# Nanobody substitutions at the helical face of AriR

The surface this nanobody covers on AriR, a two-component-system connector protein from Gammaproteobacteria, is formed by helices and the loop at the end of the chain. Leucine, isoleucine, valine and methionine side chains give it a hydrophobic character, with charged residues among them.

Target sequence: MHQQPDIYARLQDTALSDYFRNAGDKLVDESAVMSLAINSILQSEGHLNNKAIILWLIQALETTDDVVTADVIRKTLEIVVGYTMDDI

Starting nanobody sequence: QLQLVESGGGLVQAGGSMRLSCAASGTIIYYLVGWHRQAPGKQRELVAKIFLRVTEYDDSVKGRFTISRDNTKNTVYLQMNSLKVEDTAVYYCAAVDLSDSEKVYWGQGTQVTVSS

Predicted structure:
Amino acid sequence: MHQQPDIYARLQDTALSDYFRNAGDKLVDESAVMSLAINSILQSEGHLNNKAIILWLIQALETTDDVVTADVIRKTLEIVVGYTMDDI
Amino acid sequence: QLQLVESGGGLVQAGGSMRLSCAASGTIIYYLVGWHRQAPGKQRELVAKIFLRVTEYDDSVKGRFTISRDNTKNTVYLQMNSLKVEDTAVYYCAAVDLSDSEKVYWGQGTQVTVSS
């Protein structure tokens, strides 16, 4: 018996979670950014939801100087907002 | 306070085209921006919205309307093609600051009238 942690387990938006879980090799860099965001929010004892992820991604994008990294963050932000637009 | 000014409305014949502009007084790059419309006697309805390159449209305008943005001008556009009489309405621009979802900024609206 073993347990594997699921970084999406606390994210109530199951459609967003499933999108990244099912992405396979298509979203490797974006999934890594999502993992950074989720882990950072949870380590700061913040509530994990789509808005918290959006705010984290905006701040990361504003402080990132590297063009390639910024593009990955921007694409990740577009995905999360796409699953959030009706709620905002 | 962010200010939004719509322009480009007017009278157009059915089947025609028109482009609306929503000019913002400051940067809106990380705002969710939408076009809404209100026809006489009807409730205001969302027409299209945009965030960065992500767009969504009401089913009644899909394939006819295109929302786009120019971040260097802090302006969002609504290109309306194949216009119908039922598209007649006051069109409003709205912008939502994603860092504070309680703040929605509205323009004053621009009239679009489609004649048969």

Every structure and outcome here comes from computational prediction, and none is measured. Numbering runs sequentially along each chain and follows no antibody scheme. All substitutions are in the binder, and each trial starts from the best design so far and is compared with it.

## CDR2 and its neighbours along the helix and terminal loop

Trial 1 combines p.Lys49Tyr and p.Leu52His, and is predicted to bind more loosely than the starting design. Binder Lys49 originally lies against target Met85 and forms a salt bridge with Asp86, while binder Leu52 rests on target Leu77 and Glu78. The variant cannot be placed reliably, so its contacts are unknown. Losing the charge pair or making position 52 more polar could each be responsible. The starting design stays.

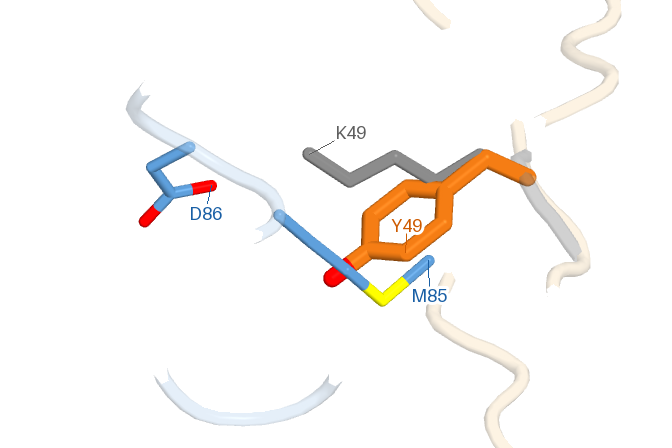
The p.Lys49Tyr substitution laid onto the earlier pose near target Met85 and Asp86, with the old side chain gray, the new one orange and target residues blue. Throughout, dashed lines are the polar contacts of just the one model drawn; only those that persist from model to model count as bonds in the text.

When p.Val54Ala is modelled in trial 2, the complex is greatly stabilized. Valine touches target Glu78 and Met85, whereas alanine keeps only Glu78. Elsewhere, binder Tyr30 gains a hydrogen bond to target Glu62, and binder Phe51 and Val96 reach target Glu78 and Met85, respectively, although binder Arg53 and Glu56 lose some packing. Removing the branched side chain may let the whole binding face settle better. Ala54 is carried forward.

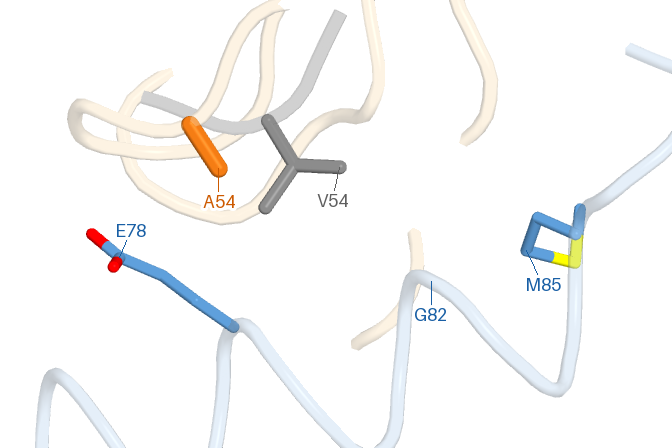
The p.Val54Ala substitution beside target Glu78, Gly82 and Met85.

Trial 3 pairs p.Leu32Tyr with p.Phe51Tyr, which sharply weakens predicted affinity. Binder Leu32, in CDR1, covers target Met85 and Ile88, and binder Phe51 sits against target Leu77, Glu78 and Val81. No dependable arrangement emerges for the variant. Both sites are largely nonpolar and may have no room or partner for a hydroxyl, but the two effects cannot be separated. Neither substitution is kept.

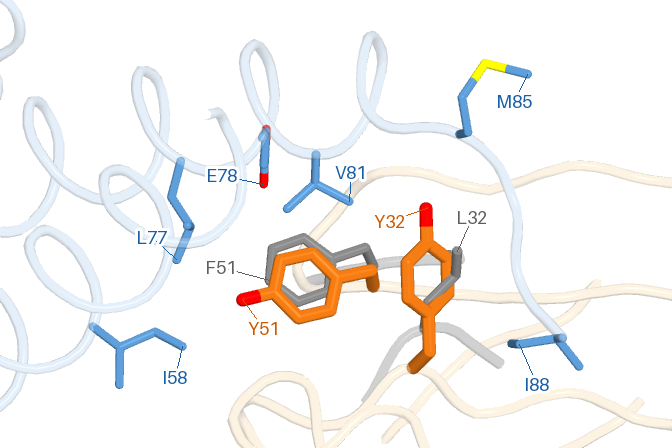
The p.Leu32Tyr and p.Phe51Tyr substitutions among target Ile58, Leu77, Glu78, Val81, Met85 and Ile88.

## CDR2 and CDR3 around target Glu78 and Met85

If p.Arg53Tyr and p.Leu98Pro are applied, as in trial 4, binding is expected to go up. Binder Tyr53 retains the backbone hydrogen bond to target Glu78 and adds packing against Arg74, where the former arginine would bring a like charge. In CDR3, Pro98 keeps leucine's contacts with target Val81 and Met85 and also reaches Ile54. Binder Ser99 and Ser101 pick up target Leu55 and Met85, respectively, while binder Lys49 loses a hydrogen bond to the backbone of target Asp86. Proline may hold the loop in a useful shape, though either substitution could supply the gain. Both are carried forward.

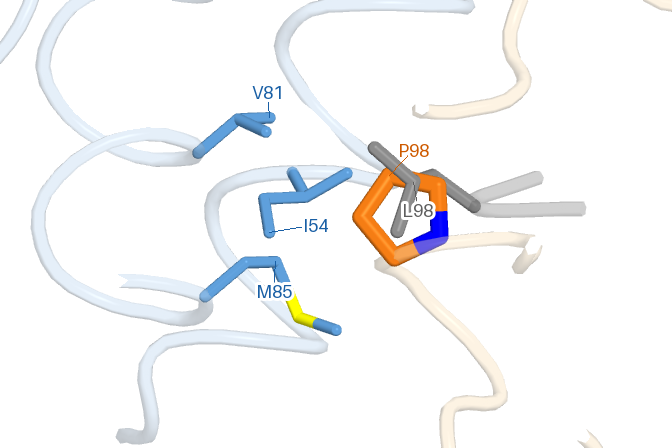
The p.Leu98Pro substitution beside target Ile54, Val81 and Met85.

The trial 5 variant, with p.Tyr53Thr and p.Ala54Pro, is predicted to bind less tightly than the best design so far. Binder Thr53 hydrogen-bonds to target Glu78 but gives up the packing against Arg74. Binder Pro54 makes no lasting contact, whereas alanine both touches target Glu78 and bonds to it through the backbone. Proline has no amide hydrogen to donate, which plausibly contributes to the loss. The pair is dropped.

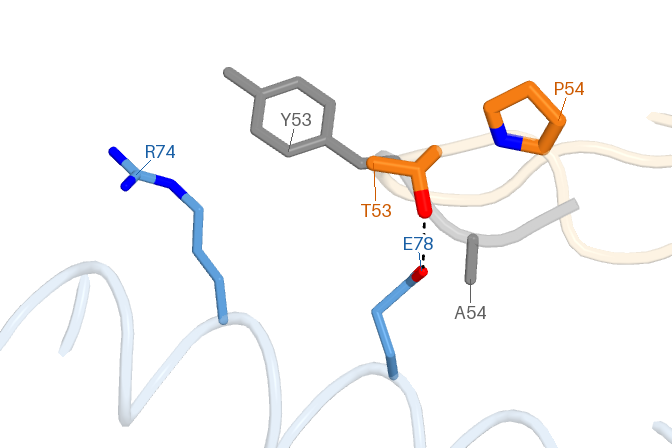
The p.Tyr53Thr and p.Ala54Pro substitutions near target Arg74 and Glu78.

Trial 6 makes p.Val96Thr, and the computed complex is much looser. Binder Val96 nestles against target Met85 and Ile88, while threonine only grazes Met85. The two side chains have nearly the same shape, so the likely cost lies in replacing a methyl group with a hydroxyl at a hydrophobic contact. Valine stays.

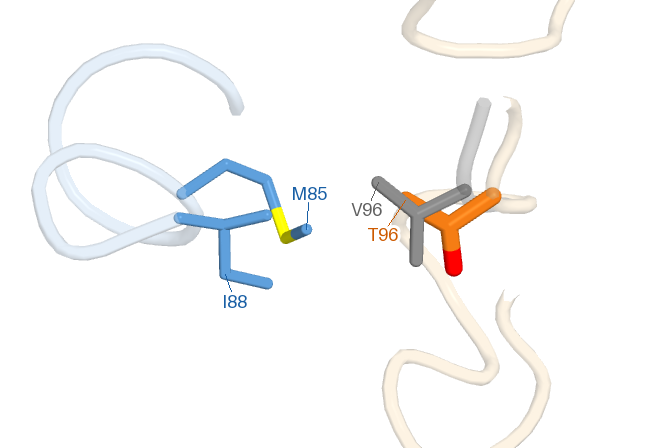
The p.Val96Thr substitution beside target Met85 and Ile88.

## The helical surface from target Lys51 to Glu78

When p.Tyr30Trp is modelled in trial 7, the complex is destabilized. Tyr30, in CDR1, lies against target Ile58 and Glu62 and hydrogen-bonds to the latter. Tryptophan preserves these interactions and also reaches target Leu61 and Leu77, so the contacts do not explain the loss. Touching more of the target need not mean fitting it better, and tyrosine is retained.

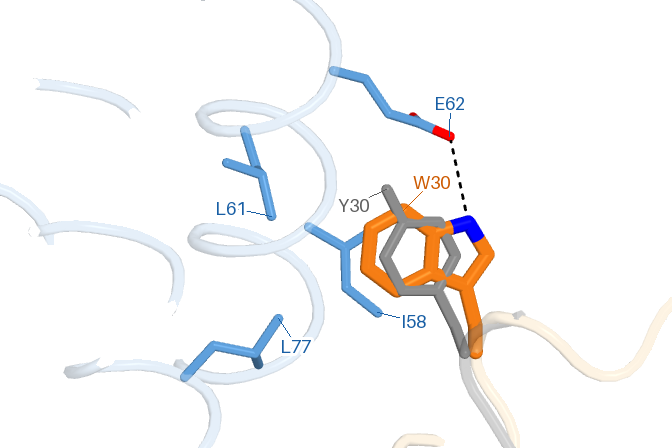
The p.Tyr30Trp substitution among target Ile58, Leu61, Glu62 and Leu77.

Trial 8 introduces p.Ala54Lys and p.Ser99Tyr, which together greatly reduce predicted affinity. Beforehand, binder Ala54 sits against target Glu78, and binder Ser99 against target Ile54 and Leu55. The variant's position is too uncertain to assign contacts. Lysine might seem a good partner for Glu78, but the advantage of alanine over valine suggests that space there is limited. The bulky tyrosine could also contribute, and neither is kept.

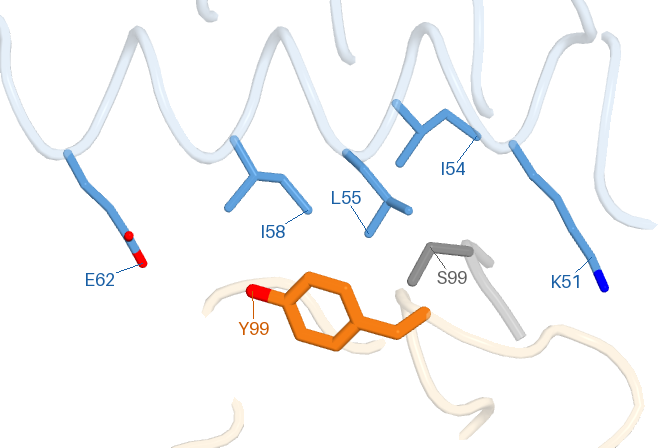
The p.Ser99Tyr substitution near target Lys51, Ile54, Leu55, Ile58 and Glu62.

If the binder takes p.Tyr53Glu and p.Ser99Leu, as in trial 9, predicted binding rises. Binder Glu53 keeps the packing against target Arg74 and the backbone hydrogen bond to Glu78, and adds a salt bridge with Arg74. Binder Leu99 covers target Ile54 and Leu55, as serine does, and extends to Lys51. Binder Tyr30 also reaches target Leu77, while binder Lys49 loses a hydrogen bond to the backbone of target Met85. Charge pairing and fuller hydrophobic packing are both plausible reasons for the gain. Both substitutions are carried forward.

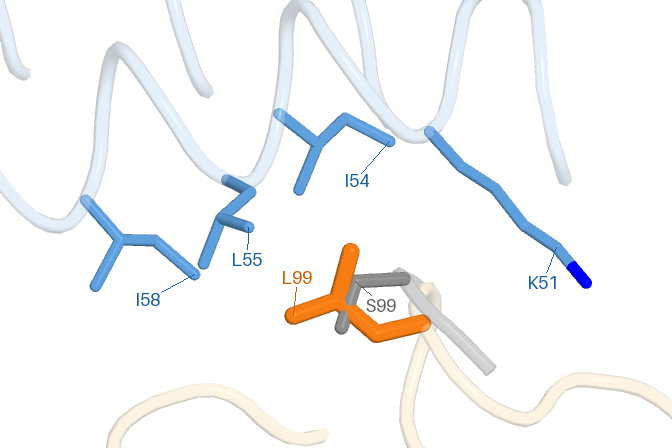
The p.Ser99Leu substitution beside target Lys51, Ile54, Leu55 and Ile58.

## Polar contacts and the CDR3 patch

Trial 10 combines p.Tyr30Phe and p.Lys49Thr, and the prediction is a far looser complex than the best design so far. Binder Phe30 keeps the ring's packing and adds target Leu61, but lacks the hydroxyl needed to bond to Glu62. Binder Lys49 only brushes the target's terminal loop, and threonine has no consistent contact there. Binder Glu53 also comes near the like charge of target Glu78. The missing hydrogen bond is a reasonable suspect, although position 49 cannot be excluded. The pair is set aside.

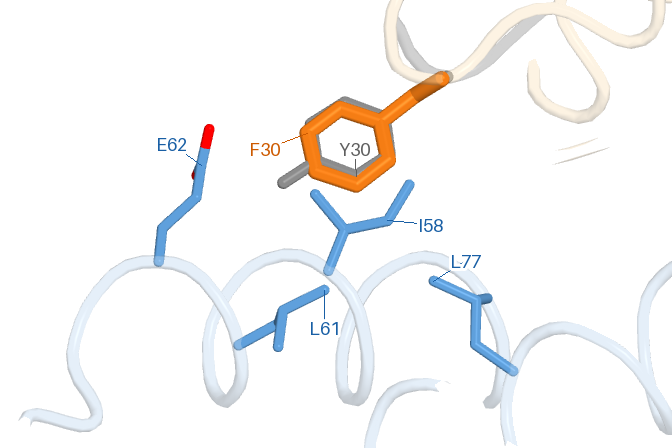
The p.Tyr30Phe substitution among target Ile58, Leu61, Glu62 and Leu77.

When p.Val96Thr and p.Leu99Asp are modelled in trial 11, the complex is strongly destabilized. Binder Val96 normally meets target Met85 and Ile88, and binder Leu99 meets target Lys51, Ile54 and Leu55, but the variant yields no trustworthy geometry. Thr96 alone is very costly in trial 6, so this result says little about aspartate, except that any attraction to target Lys51 fails to rescue the pair. Neither is kept.

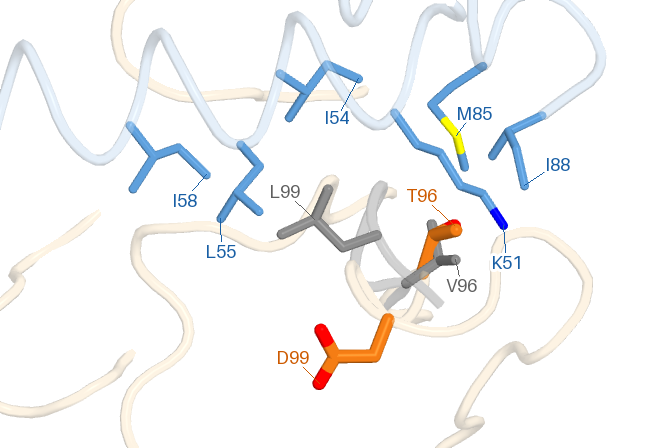
The p.Val96Thr and p.Leu99Asp substitutions laid onto the earlier pose near target Lys51, Ile54, Leu55, Met85 and Ile88.

In trial 12, p.Glu53Thr leaves predicted affinity about as it is. Threonine gives up the salt bridge but hydrogen-bonds to target Arg74 and Glu78, while preserving the packing and the backbone bond. These neutral interactions appear to make up for the charge pair. The tolerance also points toward Pro54 as the problem in trial 5, though the surrounding sequence differs. Glu53 stays in the binder.

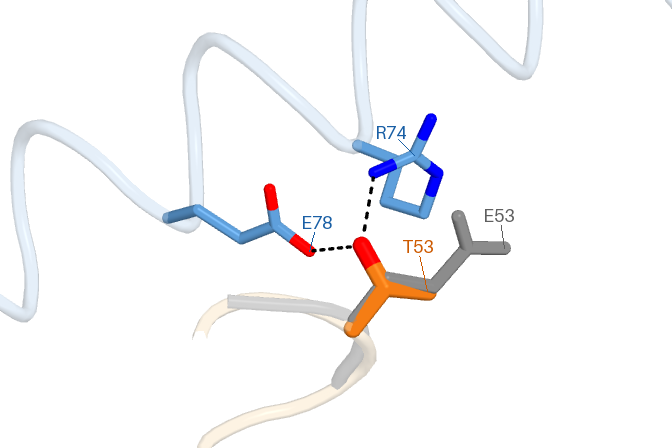
The p.Glu53Thr substitution beside target Arg74 and Glu78.

## The hydrophobic surface around target Ile58 and Leu77

The trial 13 variant, carrying p.Tyr30Trp and p.Leu99Phe, is computed to bind far less tightly than the best design so far. Binder Trp30 adds target Leu61 but this time makes no hydrogen bond to Glu62, and binder Phe99 trades target Lys51 for Ile58. Binder Leu52 and Pro98 lose touch with target Arg74 and Val81, respectively, and binder Glu53 approaches target Glu78. The larger rings may together shift the binder out of register. Both are dropped.

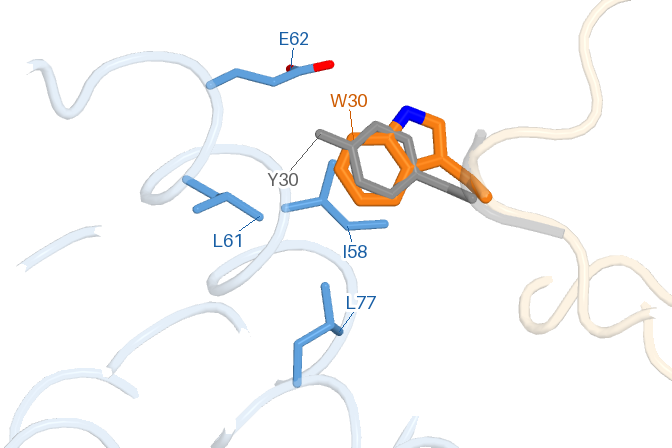
The p.Tyr30Trp substitution of trial 13 near target Ile58, Leu61, Glu62 and Leu77.

If p.Phe51Glu is applied, as in trial 14, binding is expected to fall steeply. The binder's phenylalanine covers target Leu77, Glu78 and Val81, and where the glutamate variant would sit is unresolved. Removing the ring and putting a negative charge beside hydrophobic residues and another glutamate probably accounts for the loss. Phe51 is retained.

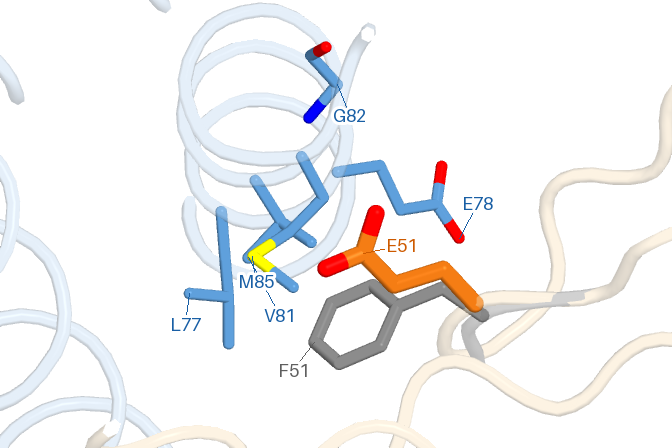
The p.Phe51Glu substitution laid onto the earlier pose near target Leu77, Glu78, Val81, Gly82 and Met85.

Trial 15 makes p.Leu99Trp, with looser binding predicted. Like phenylalanine, tryptophan keeps target Ile54 and Leu55 and exchanges Lys51 for Ile58. Binder Glu53 again comes close to the like charge of target Glu78. This site seems to suit a medium aliphatic side chain better than a large ring, and leucine stays.

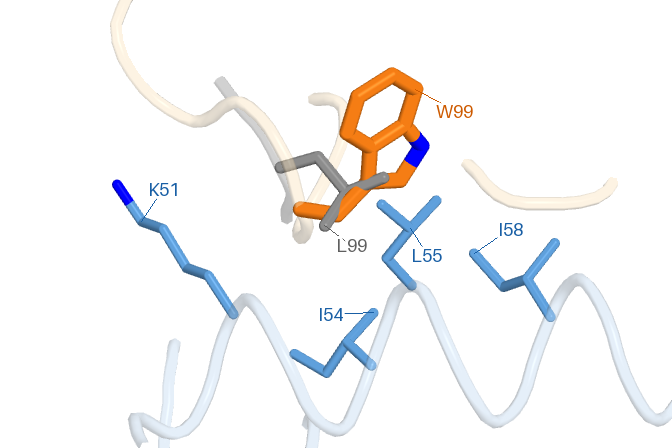
The p.Leu99Trp substitution beside target Lys51, Ile54, Leu55 and Ile58.

When p.Tyr30Glu is modelled in trial 16, the complex becomes less stable. Tyrosine's packing against target Ile58, Glu62 and Leu77 disappears along with its hydrogen bond, and the new carboxylate lies near that of Glu62. Binder Leu99 shifts from target Lys51 to Ile58, and binder Glu53 nears target Glu78. Lost packing and repulsion probably outweigh a regained hydrogen bond from binder Lys49 to the backbone of target Met85. Tyrosine is kept.

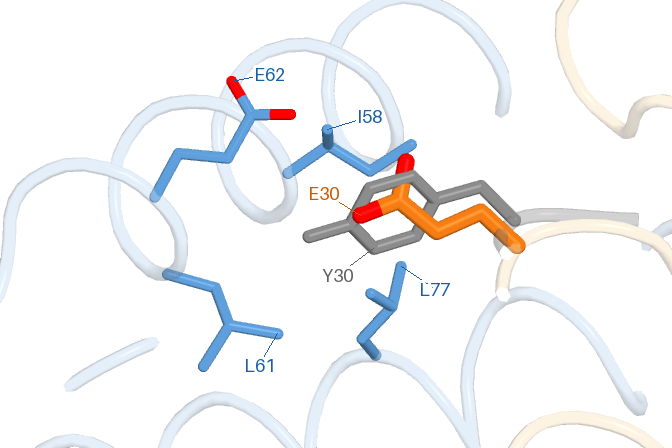
The p.Tyr30Glu substitution among target Ile58, Leu61, Glu62 and Leu77.

In trial 17, p.Leu52Tyr greatly weakens predicted affinity. Tyrosine keeps leucine's contacts with target Arg74, Leu77 and Glu78 and adds Leu61, but its neighbours lose ground. Binder Tyr30 and Glu53 no longer pack against target Leu77 and Arg74, respectively, and binder Ala54 loses its backbone bond to target Glu78. The ring may act as a wedge, so that its added contact costs several others. Leucine remains.

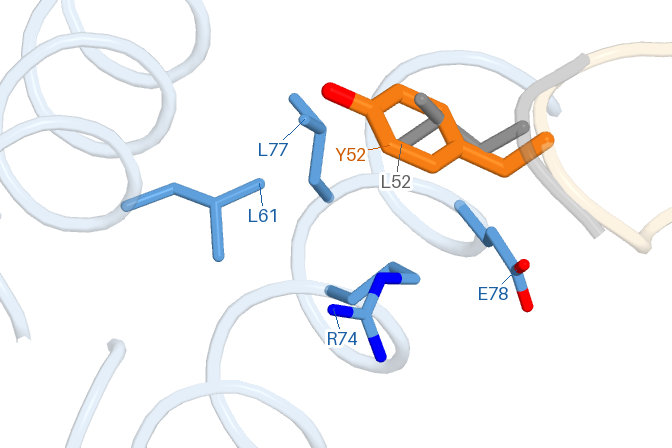
The p.Leu52Tyr substitution beside target Leu61, Arg74, Leu77 and Glu78.

## The whole interface

The best design overall is the trial 9 variant, which is predicted to bind far better than the start and has a confidently modelled interface. Its net substitutions are p.Arg53Glu, p.Val54Ala, p.Leu98Pro and p.Ser99Leu.

Final nanobody sequence: QLQLVESGGGLVQAGGSMRLSCAASGTIIYYLVGWHRQAPGKQRELVAKIFLEATEYDDSVKGRFTISRDNTKNTVYLQMNSLKVEDTAVYYCAAVDPLDSEKVYWGQGTQVTVSS

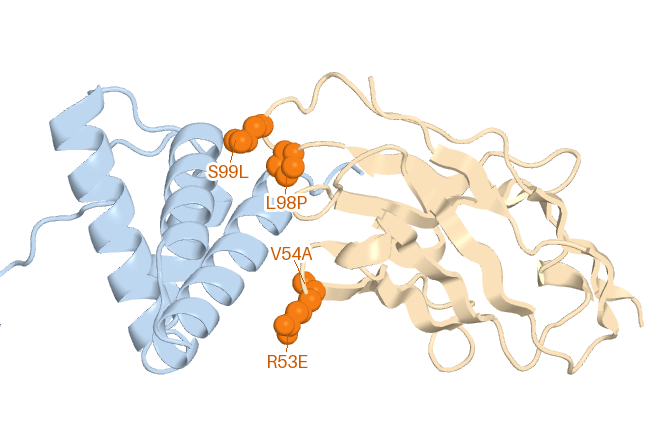
The final complex, with the target pale blue, the binder pale orange and side chains that differ from the start shown as orange spheres.

Against AriR, the predictions favor closely fitted hydrophobic packing supported by a few polar bonds. In CDR1 they favor Tyr30, which both covers the helical surface and bonds to target Glu62. In CDR2 they favor nonpolar Phe51 and Leu52 over target Leu77, glutamate or threonine at 53 to engage target Arg74, and a small alanine at 54 whose backbone can bond to target Glu78. Binder Leu32 and Val96 provide nonpolar cover for target Met85 and Ile88, while binder Pro98 and Leu99, each introduced alongside another substitution, extend that cover to target Ile54 and Leu55.

The predictions disfavor a hydroxyl at binder position 96, a negative charge at 30 or 51, and extra bulk at 30, 52 or 54, as well as large rings at 99. A bigger side chain that reaches more of this surface can still lower predicted affinity, so its effect on neighbouring contacts deserves as much attention as its own.